Interviewer: An arginine stands amid the hydrophobic side chains of this site, on a ParB/RepB/Spo0J family partition protein from Gammaproteobacteria.

The target is: MSEEEIAAAFFVSVQVVKQRLRLASVSPALLDIYADDGMSLDQLMAFAVNPDHERQQQVWQAVQRSHNKEPYYIRRLLTE

The starting minibinder is: SRIIKLAFIMLLEFLKEKKKELRKLKKKEKKGKKDKIDEFLAIIDRLKKDWKKMRRKGSLKINKDTLKKINDFVKELEKQ

Computed backbone of the complex, before any changes:
């Protein structure tokens, strides 16, 4: 199954599919949270900057305790 | 593989997006169209449950005809 076939099946451009390739590095636990409307797509995309699943989950727990839940803050914690 | 993970993510994004669009359109529609929207919302909810099962099993089965029907219905409502 190619990127073009995926784009056609889901009625989006190939460019959208390429942008979403980064989400392949996101922890399954966070994907489940996103699936249940527990975070926004922009928040989910922020986790993709660091492929370490344990670090992603630690940062999610820290964000839940924080009043700052913005994607920029998630990226900042993941890149420290 | 990355392609399979990508396909899971794209299916999830499609389902969440179409559910949101249908809920928004439902507020504007008459009784007959609301009932049809509810039928499609039920289909989307079943597909989301199937998505979770498929992800746990590690195998993806996409019914392209069902995705097309959902996409076409939303596009038809948006034309009005």
């Amino acid at each position: 199954m190619s990127e073009e076939e995926i784009a056609a099946a889901f009625f989006v451009s190939v460019q959208v599919v390429k942008q979403r390739l980064r989400l392949a590095s996101v922890s399954p636990a966070l994907l489940d949270i996103y699936a249940d409307d527990g975070m926004s797509l922009d928040q989910l995309m922020a986790f993709a900057v660091n492929p370490d699943h344990e670090r992603q989950q630690q940062v999610w727990q820290a964000v839940q305790r924080s009043h700052n839940k913005e994607p920029y803050y998630i990226r900042r914690l993941l890149t420290e | 593989s990355r392609i399979i993970k990508l396909a899971f993510i794209m299916l999830l994004e499609f389902l969440k997006e179409k559910k949101k669009e249908l809920r928004k359109l439902k507020k504007k529609e008459k009784k007959g169209k609301k009932d049809k929207i509810d039928e499609f919302l039920a289909i989307i909810d079943r597909l989301k449950k199937d998505w979770k099962k498929m992800r746990r099993k590690g195998s993806l089965k996409i019914n392209k005809d069902t995705l097309k029907k959902i996409n076409d219905f939303v596009k038809e409502l948006e034309k009005q």

How do they meet?

Designer: The binder's first helix crosses that arginine, target Arg20, between target Phe10 and Leu31. Its second helix meets target Asp32 and Ala35, and its third, target Phe11. All structures and outcomes here come from computation, not experiment.

Interviewer: What about lysine in place of Arg2 and methionine in place of Ile3, on the binder's first helix?

Designer: Arg2 grazes target Leu21 and Ala24; Ile3 touches target Met1. The variant is predicted to bind better and becomes the incumbent, the base for further mutations. Lys2 rests on target Ala24, and Met3 on target Ser2 and Glu3. Either may seat the helix more snugly.

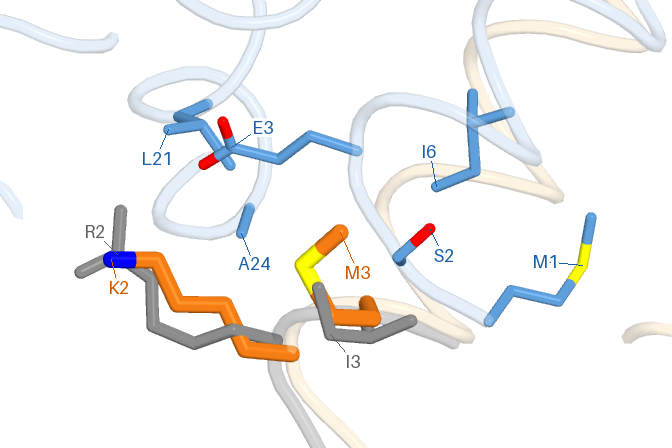
Lysine and methionine (orange) in place of Arg2 and Ile3 (gray), near target Met1, Ser2, Glu3 and Ala24 (blue). Here and below, any dashes link polar atoms that lie close in one sampled model; the description keeps to bonds found in a majority of the models.

Interviewer: Tyrosine in place of Lys68 and phenylalanine in place of Asn71, on the third helix?

Designer: Both originals touch target Phe11. The pair comes out far behind in the prediction. Phe71 meets target Ala9 and Phe11, but Tyr68 finds no lasting partner. Two rings may be too bulky here.

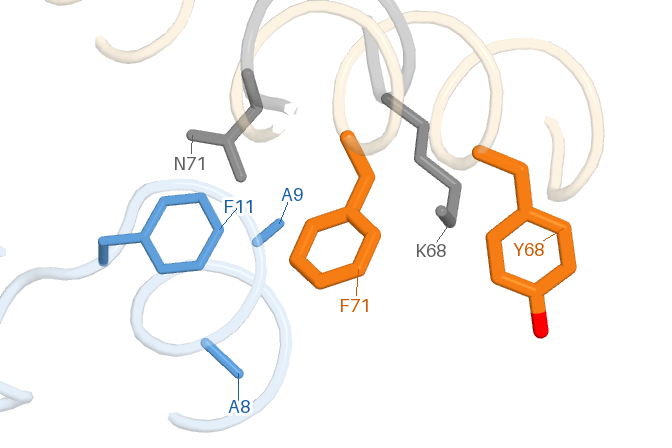
Tyrosine and phenylalanine in place of Lys68 and Asn71, near target Ala9 and Phe11.

Interviewer: Back on the first helix, tyrosine in place of Phe8?

Designer: Phe8 has no stable hold on the target, yet the variant is predicted to bind worse. Tyrosine has none either, and binder Arg55 leaves target Pro28. Local contacts don't explain it.

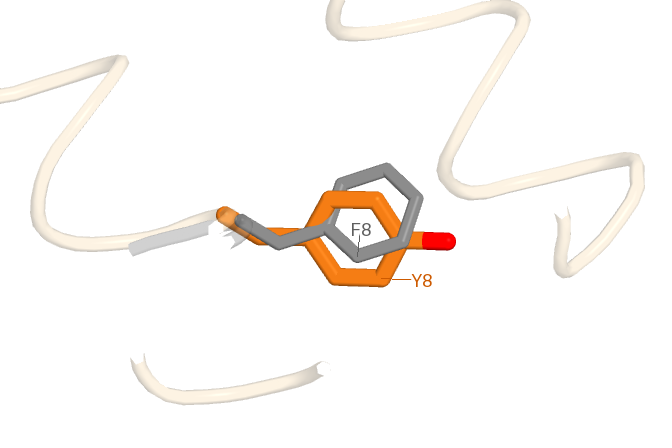
Tyrosine in place of Phe8, with no target residue nearby.

Interviewer: Glutamate in place of Met10?

Designer: Met10 lies against target Ile6, Phe10 and Arg20. Glutamate comes out behind in the prediction. It forms a salt bridge with that arginine, but burying a charge among hydrophobic neighbors probably costs more.

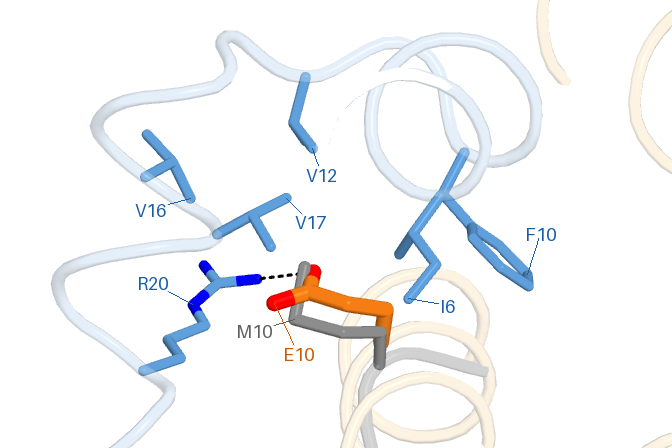
Glutamate in place of Met10, near target Ile6, Phe10 and Arg20.

Interviewer: Isoleucine in place of Leu6, with glutamine in place of Glu13?

Designer: Leu6 nestles among target Ile6, Arg20 and Leu21; Glu13 pairs with target Arg20 and touches Leu41. This variant is predicted to bind worse. The isoleucine touches only target Leu21 and Ala24, and glutamine trades the salt bridge for a hydrogen bond. Either could be responsible.

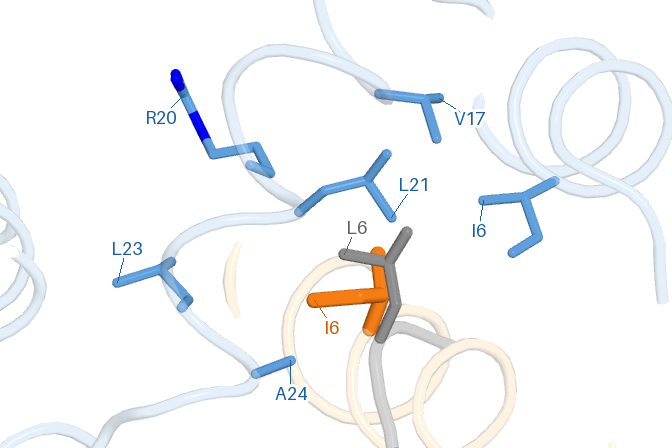
Isoleucine in place of Leu6, near target Leu21 and Ala24.

Interviewer: Arginine in place of Leu6?

Designer: Replacing the leucine in that same pocket leaves the design far behind in the prediction. Arginine forms a salt bridge with target Glu3 but loses target Ile6 and Arg20, suggesting that hydrophobic fit matters more.

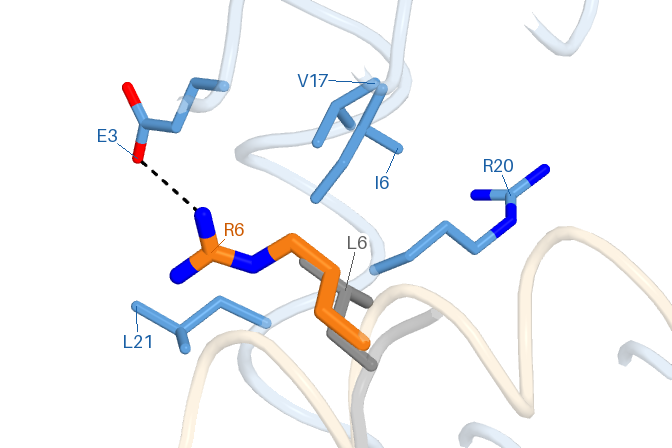
Arginine in place of Leu6, near target Glu3 and Leu21.

Interviewer: Proline in place of Lys16?

Designer: Lys16 hydrogen-bonds to the backbone of target Tyr34 and pairs with target Asp37. With proline, the design is predicted to bind far worse. Both links vanish, and proline, lacking an amide hydrogen, probably disturbs the helix.

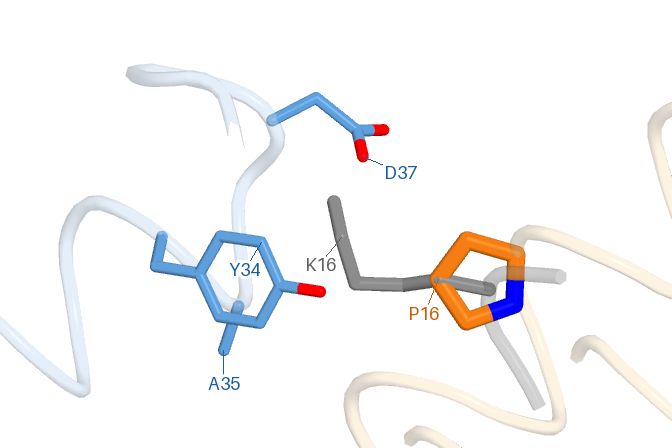
Proline in place of Lys16, near target Tyr34 and Asp37.

Interviewer: Isoleucine in place of Met10?

Designer: Methionine touches target Ile6, Phe10 and Arg20. Isoleucine comes out far behind in the prediction. It keeps those partners, so contacts explain little; its branched shape may fit poorly.

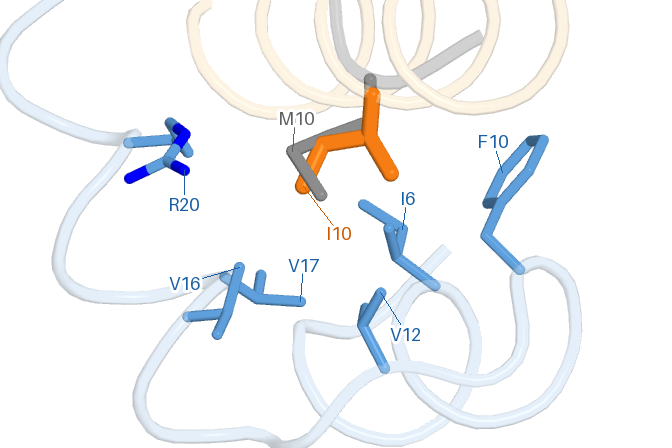
Isoleucine in place of Met10, near target Ile6, Phe10 and Arg20.

Interviewer: Valine in place of Lys2 and tyrosine in place of Met3?

Designer: Lys2 touches target Ala24, and Met3 target Ser2 and Glu3. The result is predicted to bind worse. Valine only brushes the surface and tyrosine keeps just target Glu3, perhaps loosening this end of the helix.

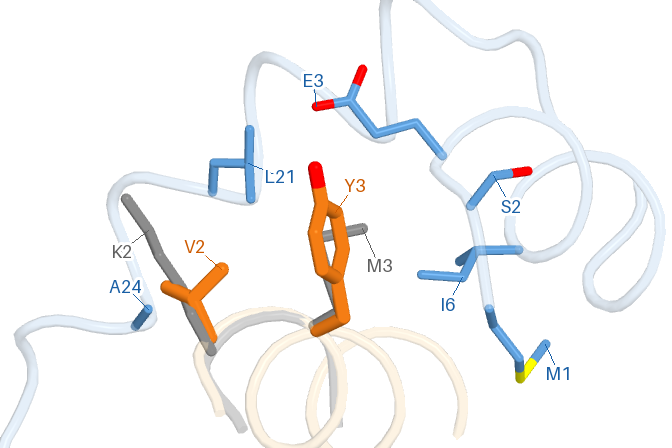
Valine and tyrosine in place of Lys2 and Met3, near target Glu3 and Ala24.

Interviewer: Phenylalanine in place of Leu6, plus histidine in place of Arg55 on the second helix?

Designer: Leu6 occupies its pocket by target Leu21; Arg55 bonds to target Pro28's backbone and pairs with target Asp32. In the prediction, this falls far behind. The ring keeps leucine's partners, while histidine loses the backbone bond and salt bridge, hydrogen-bonding to the aspartate instead. Crowding or weaker polar anchoring could explain it.

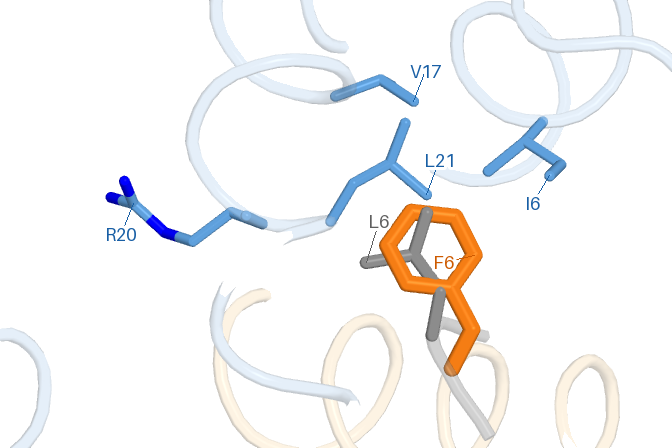
Phenylalanine in place of Leu6, near target Val17 and Leu21.

Interviewer: Alanine in place of Met10, and valine in place of Leu67 on the third helix?

Designer: Both originals lean on target Phe10. The variant is predicted to bind worse. Alanine keeps only that partner and valine shifts to target Phe11, so thinner packing may contribute, though neither mutation is isolated.

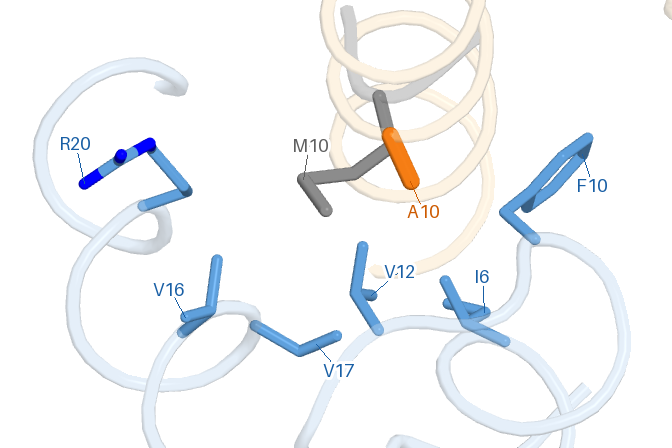
Alanine in place of Met10, near target Phe10 and Arg20.

Interviewer: Glutamine in place of Met3 and serine in place of Met10?

Designer: Met3 touches target Ser2 and Glu3; Met10, target Ile6, Phe10 and Arg20. The prediction is about level, so the incumbent stays. Glutamine merely skims the target, while serine keeps target Phe10 and hydrogen-bonds to Arg20, possibly offsetting lost packing.

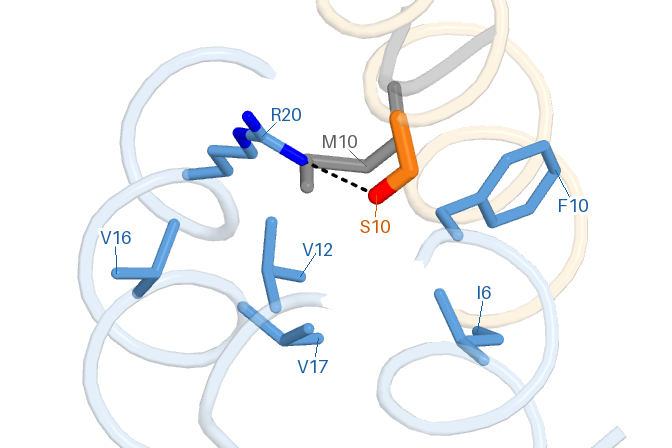
Serine in place of Met10, near target Phe10 and Arg20.

Interviewer: Isoleucine in place of Glu13?

Designer: Glu13 makes the salt bridge with target Arg20 and touches target Leu41. Isoleucine comes out ahead in the prediction, giving a new incumbent. It lies against target Arg20, Tyr34 and Leu41, while binder Glu17 takes over the bridge. The design apparently gains hydrophobic packing without sacrificing charge pairing.

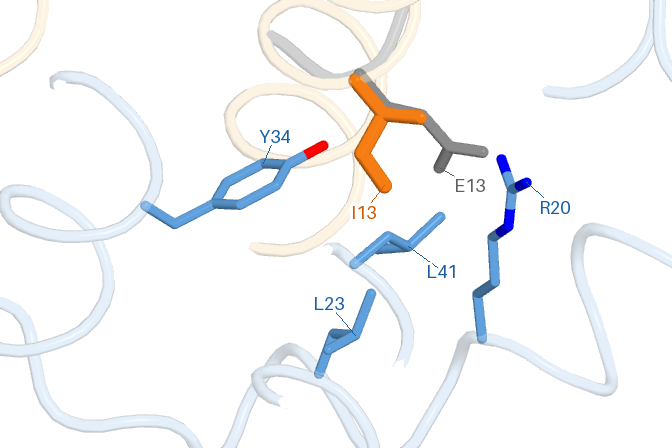
Isoleucine in place of Glu13, near target Arg20, Tyr34 and Leu41.

Interviewer: Phenylalanine in place of Leu11?

Designer: Leu11 touches target Phe10. Predicted binding is essentially unchanged, and leucine stays. The ring meets the same partner, seemingly adding nothing.

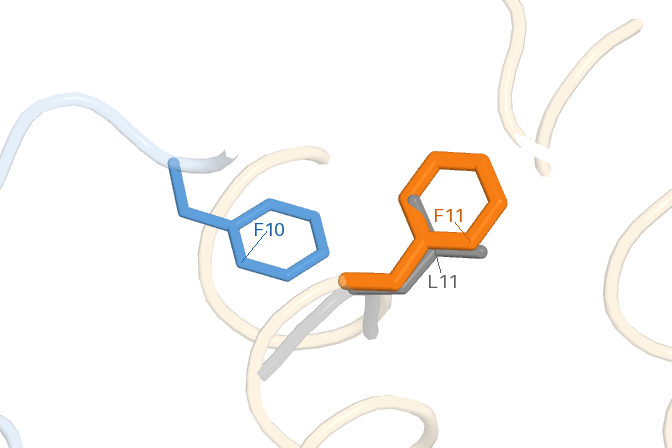
Phenylalanine in place of Leu11, near target Phe10.

Interviewer: Arginine in place of both Leu6 and Lys16?

Designer: Leu6 contacts target Ile6, Arg20 and Leu21; Lys16 holds target Tyr34 and Asp37. The pair comes out behind in the prediction. Arg16 keeps lysine's links and adds a backbone bond to target Met39, but Arg6 loses target Arg20 and is the likelier cause.

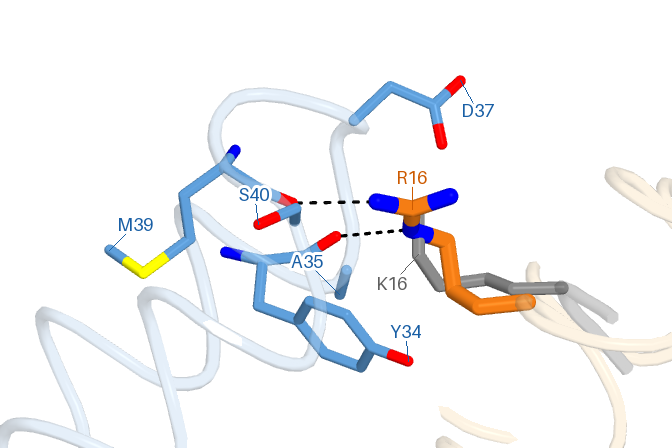
Arginine in place of Lys16, near target Tyr34, Asp37 and Met39.

Interviewer: And arginine in place of Leu6 alone, on this incumbent?

Designer: Leucine starts with those same partners, and without it the design is predicted to bind worse. Arginine retains only target Leu21. Its charge probably suits neither the hydrophobic pocket nor nearby target Arg20.

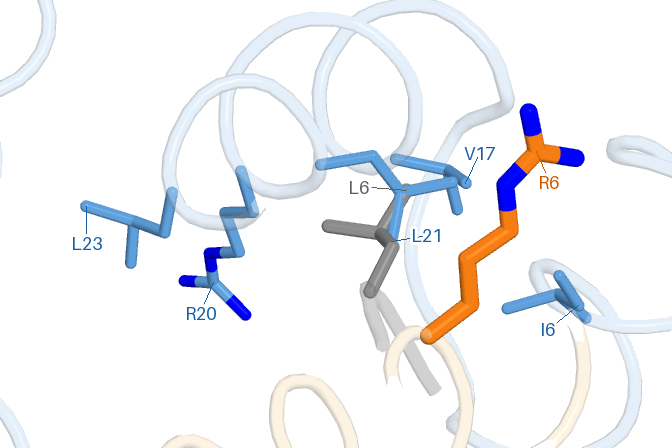
Arginine in place of Leu6, near target Arg20 and Leu21.

Interviewer: Arginine in place of Leu6, with leucine in place of Ile62 in a loop?

Designer: Leu6 fills its usual pocket, and Ile62 touches target Met1 and Phe10. This comes out behind in the prediction. Leu62 keeps those contacts while Arg6 again holds only target Leu21, which points to the arginine.

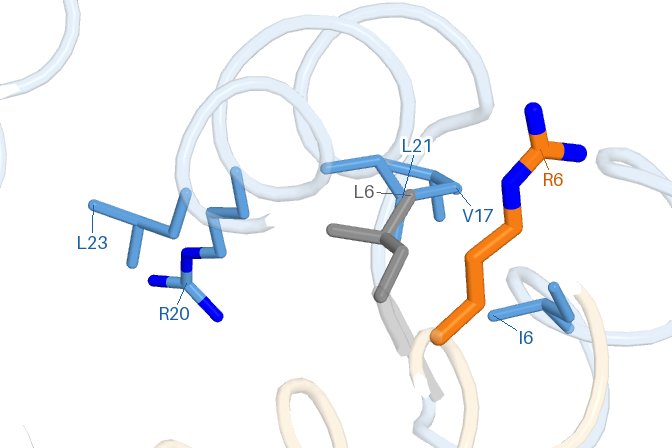
Arginine in place of Leu6, near target Ile6 and Leu21.

Interviewer: Histidine in place of Asn71?

Designer: Asn71 rests on target Phe11. The variant is predicted to bind about equally well, so asparagine stays. Histidine makes the same contact, apparently an even trade.

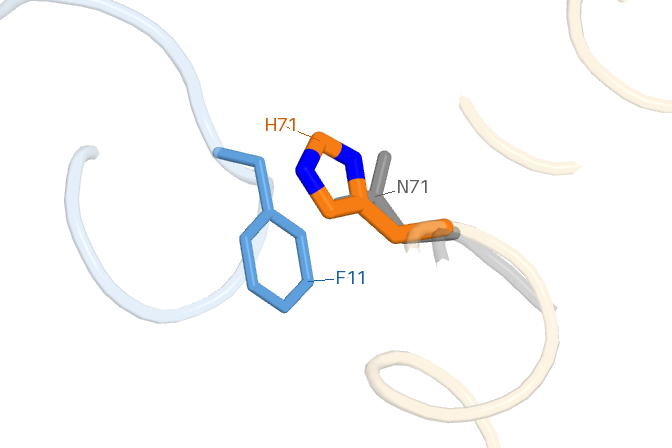
Histidine in place of Asn71, near target Phe11.

Interviewer: Which design is best overall?

Designer: The one carrying Lys2, Met3 and Ile13, which is predicted to bind far better than the start, with a confidently modelled interface.

Its sequence is: SKMIKLAFIMLLIFLKEKKKELRKLKKKEKKGKKDKIDEFLAIIDRLKKDWKKMRRKGSLKINKDTLKKINDFVKELEKQ

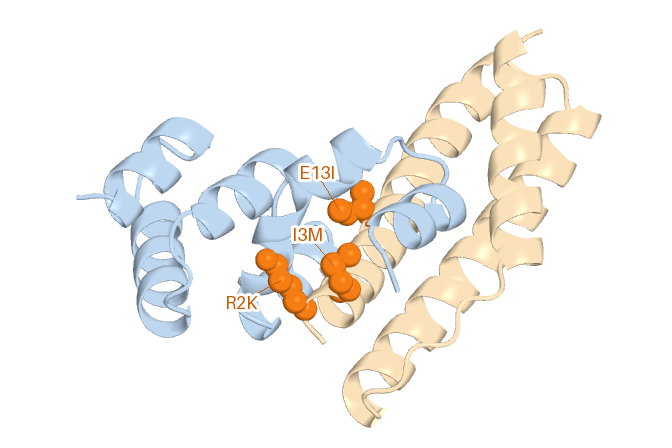
The final complex, with the target pale blue, the binder pale orange and the changed side chains as orange spheres.

Interviewer: What does this target want from a binder?

Designer: The predictions favor a hydrophobic helix face around target Arg20: leucine at binder position 6, isoleucine at 13 and methionine at 10, although serine there is tolerated alongside Gln3. Binder Ile9, Leu12 and Trp51 cover target Leu31, and binder Phe14 covers target Phe10 and Phe11. Lys2 and Met3 together suit the start of the binder's helix.

Charges fit best around that core, with binder Lys16, Glu17 and Arg55 pairing with target Asp37, Arg20 and Asp32 respectively. The predictions disfavor arginine at binder position 6 and glutamate at 10, even when they gain a salt bridge, along with isoleucine at 10, tyrosine at 8, proline at 16, and large rings at 68 and 71 together.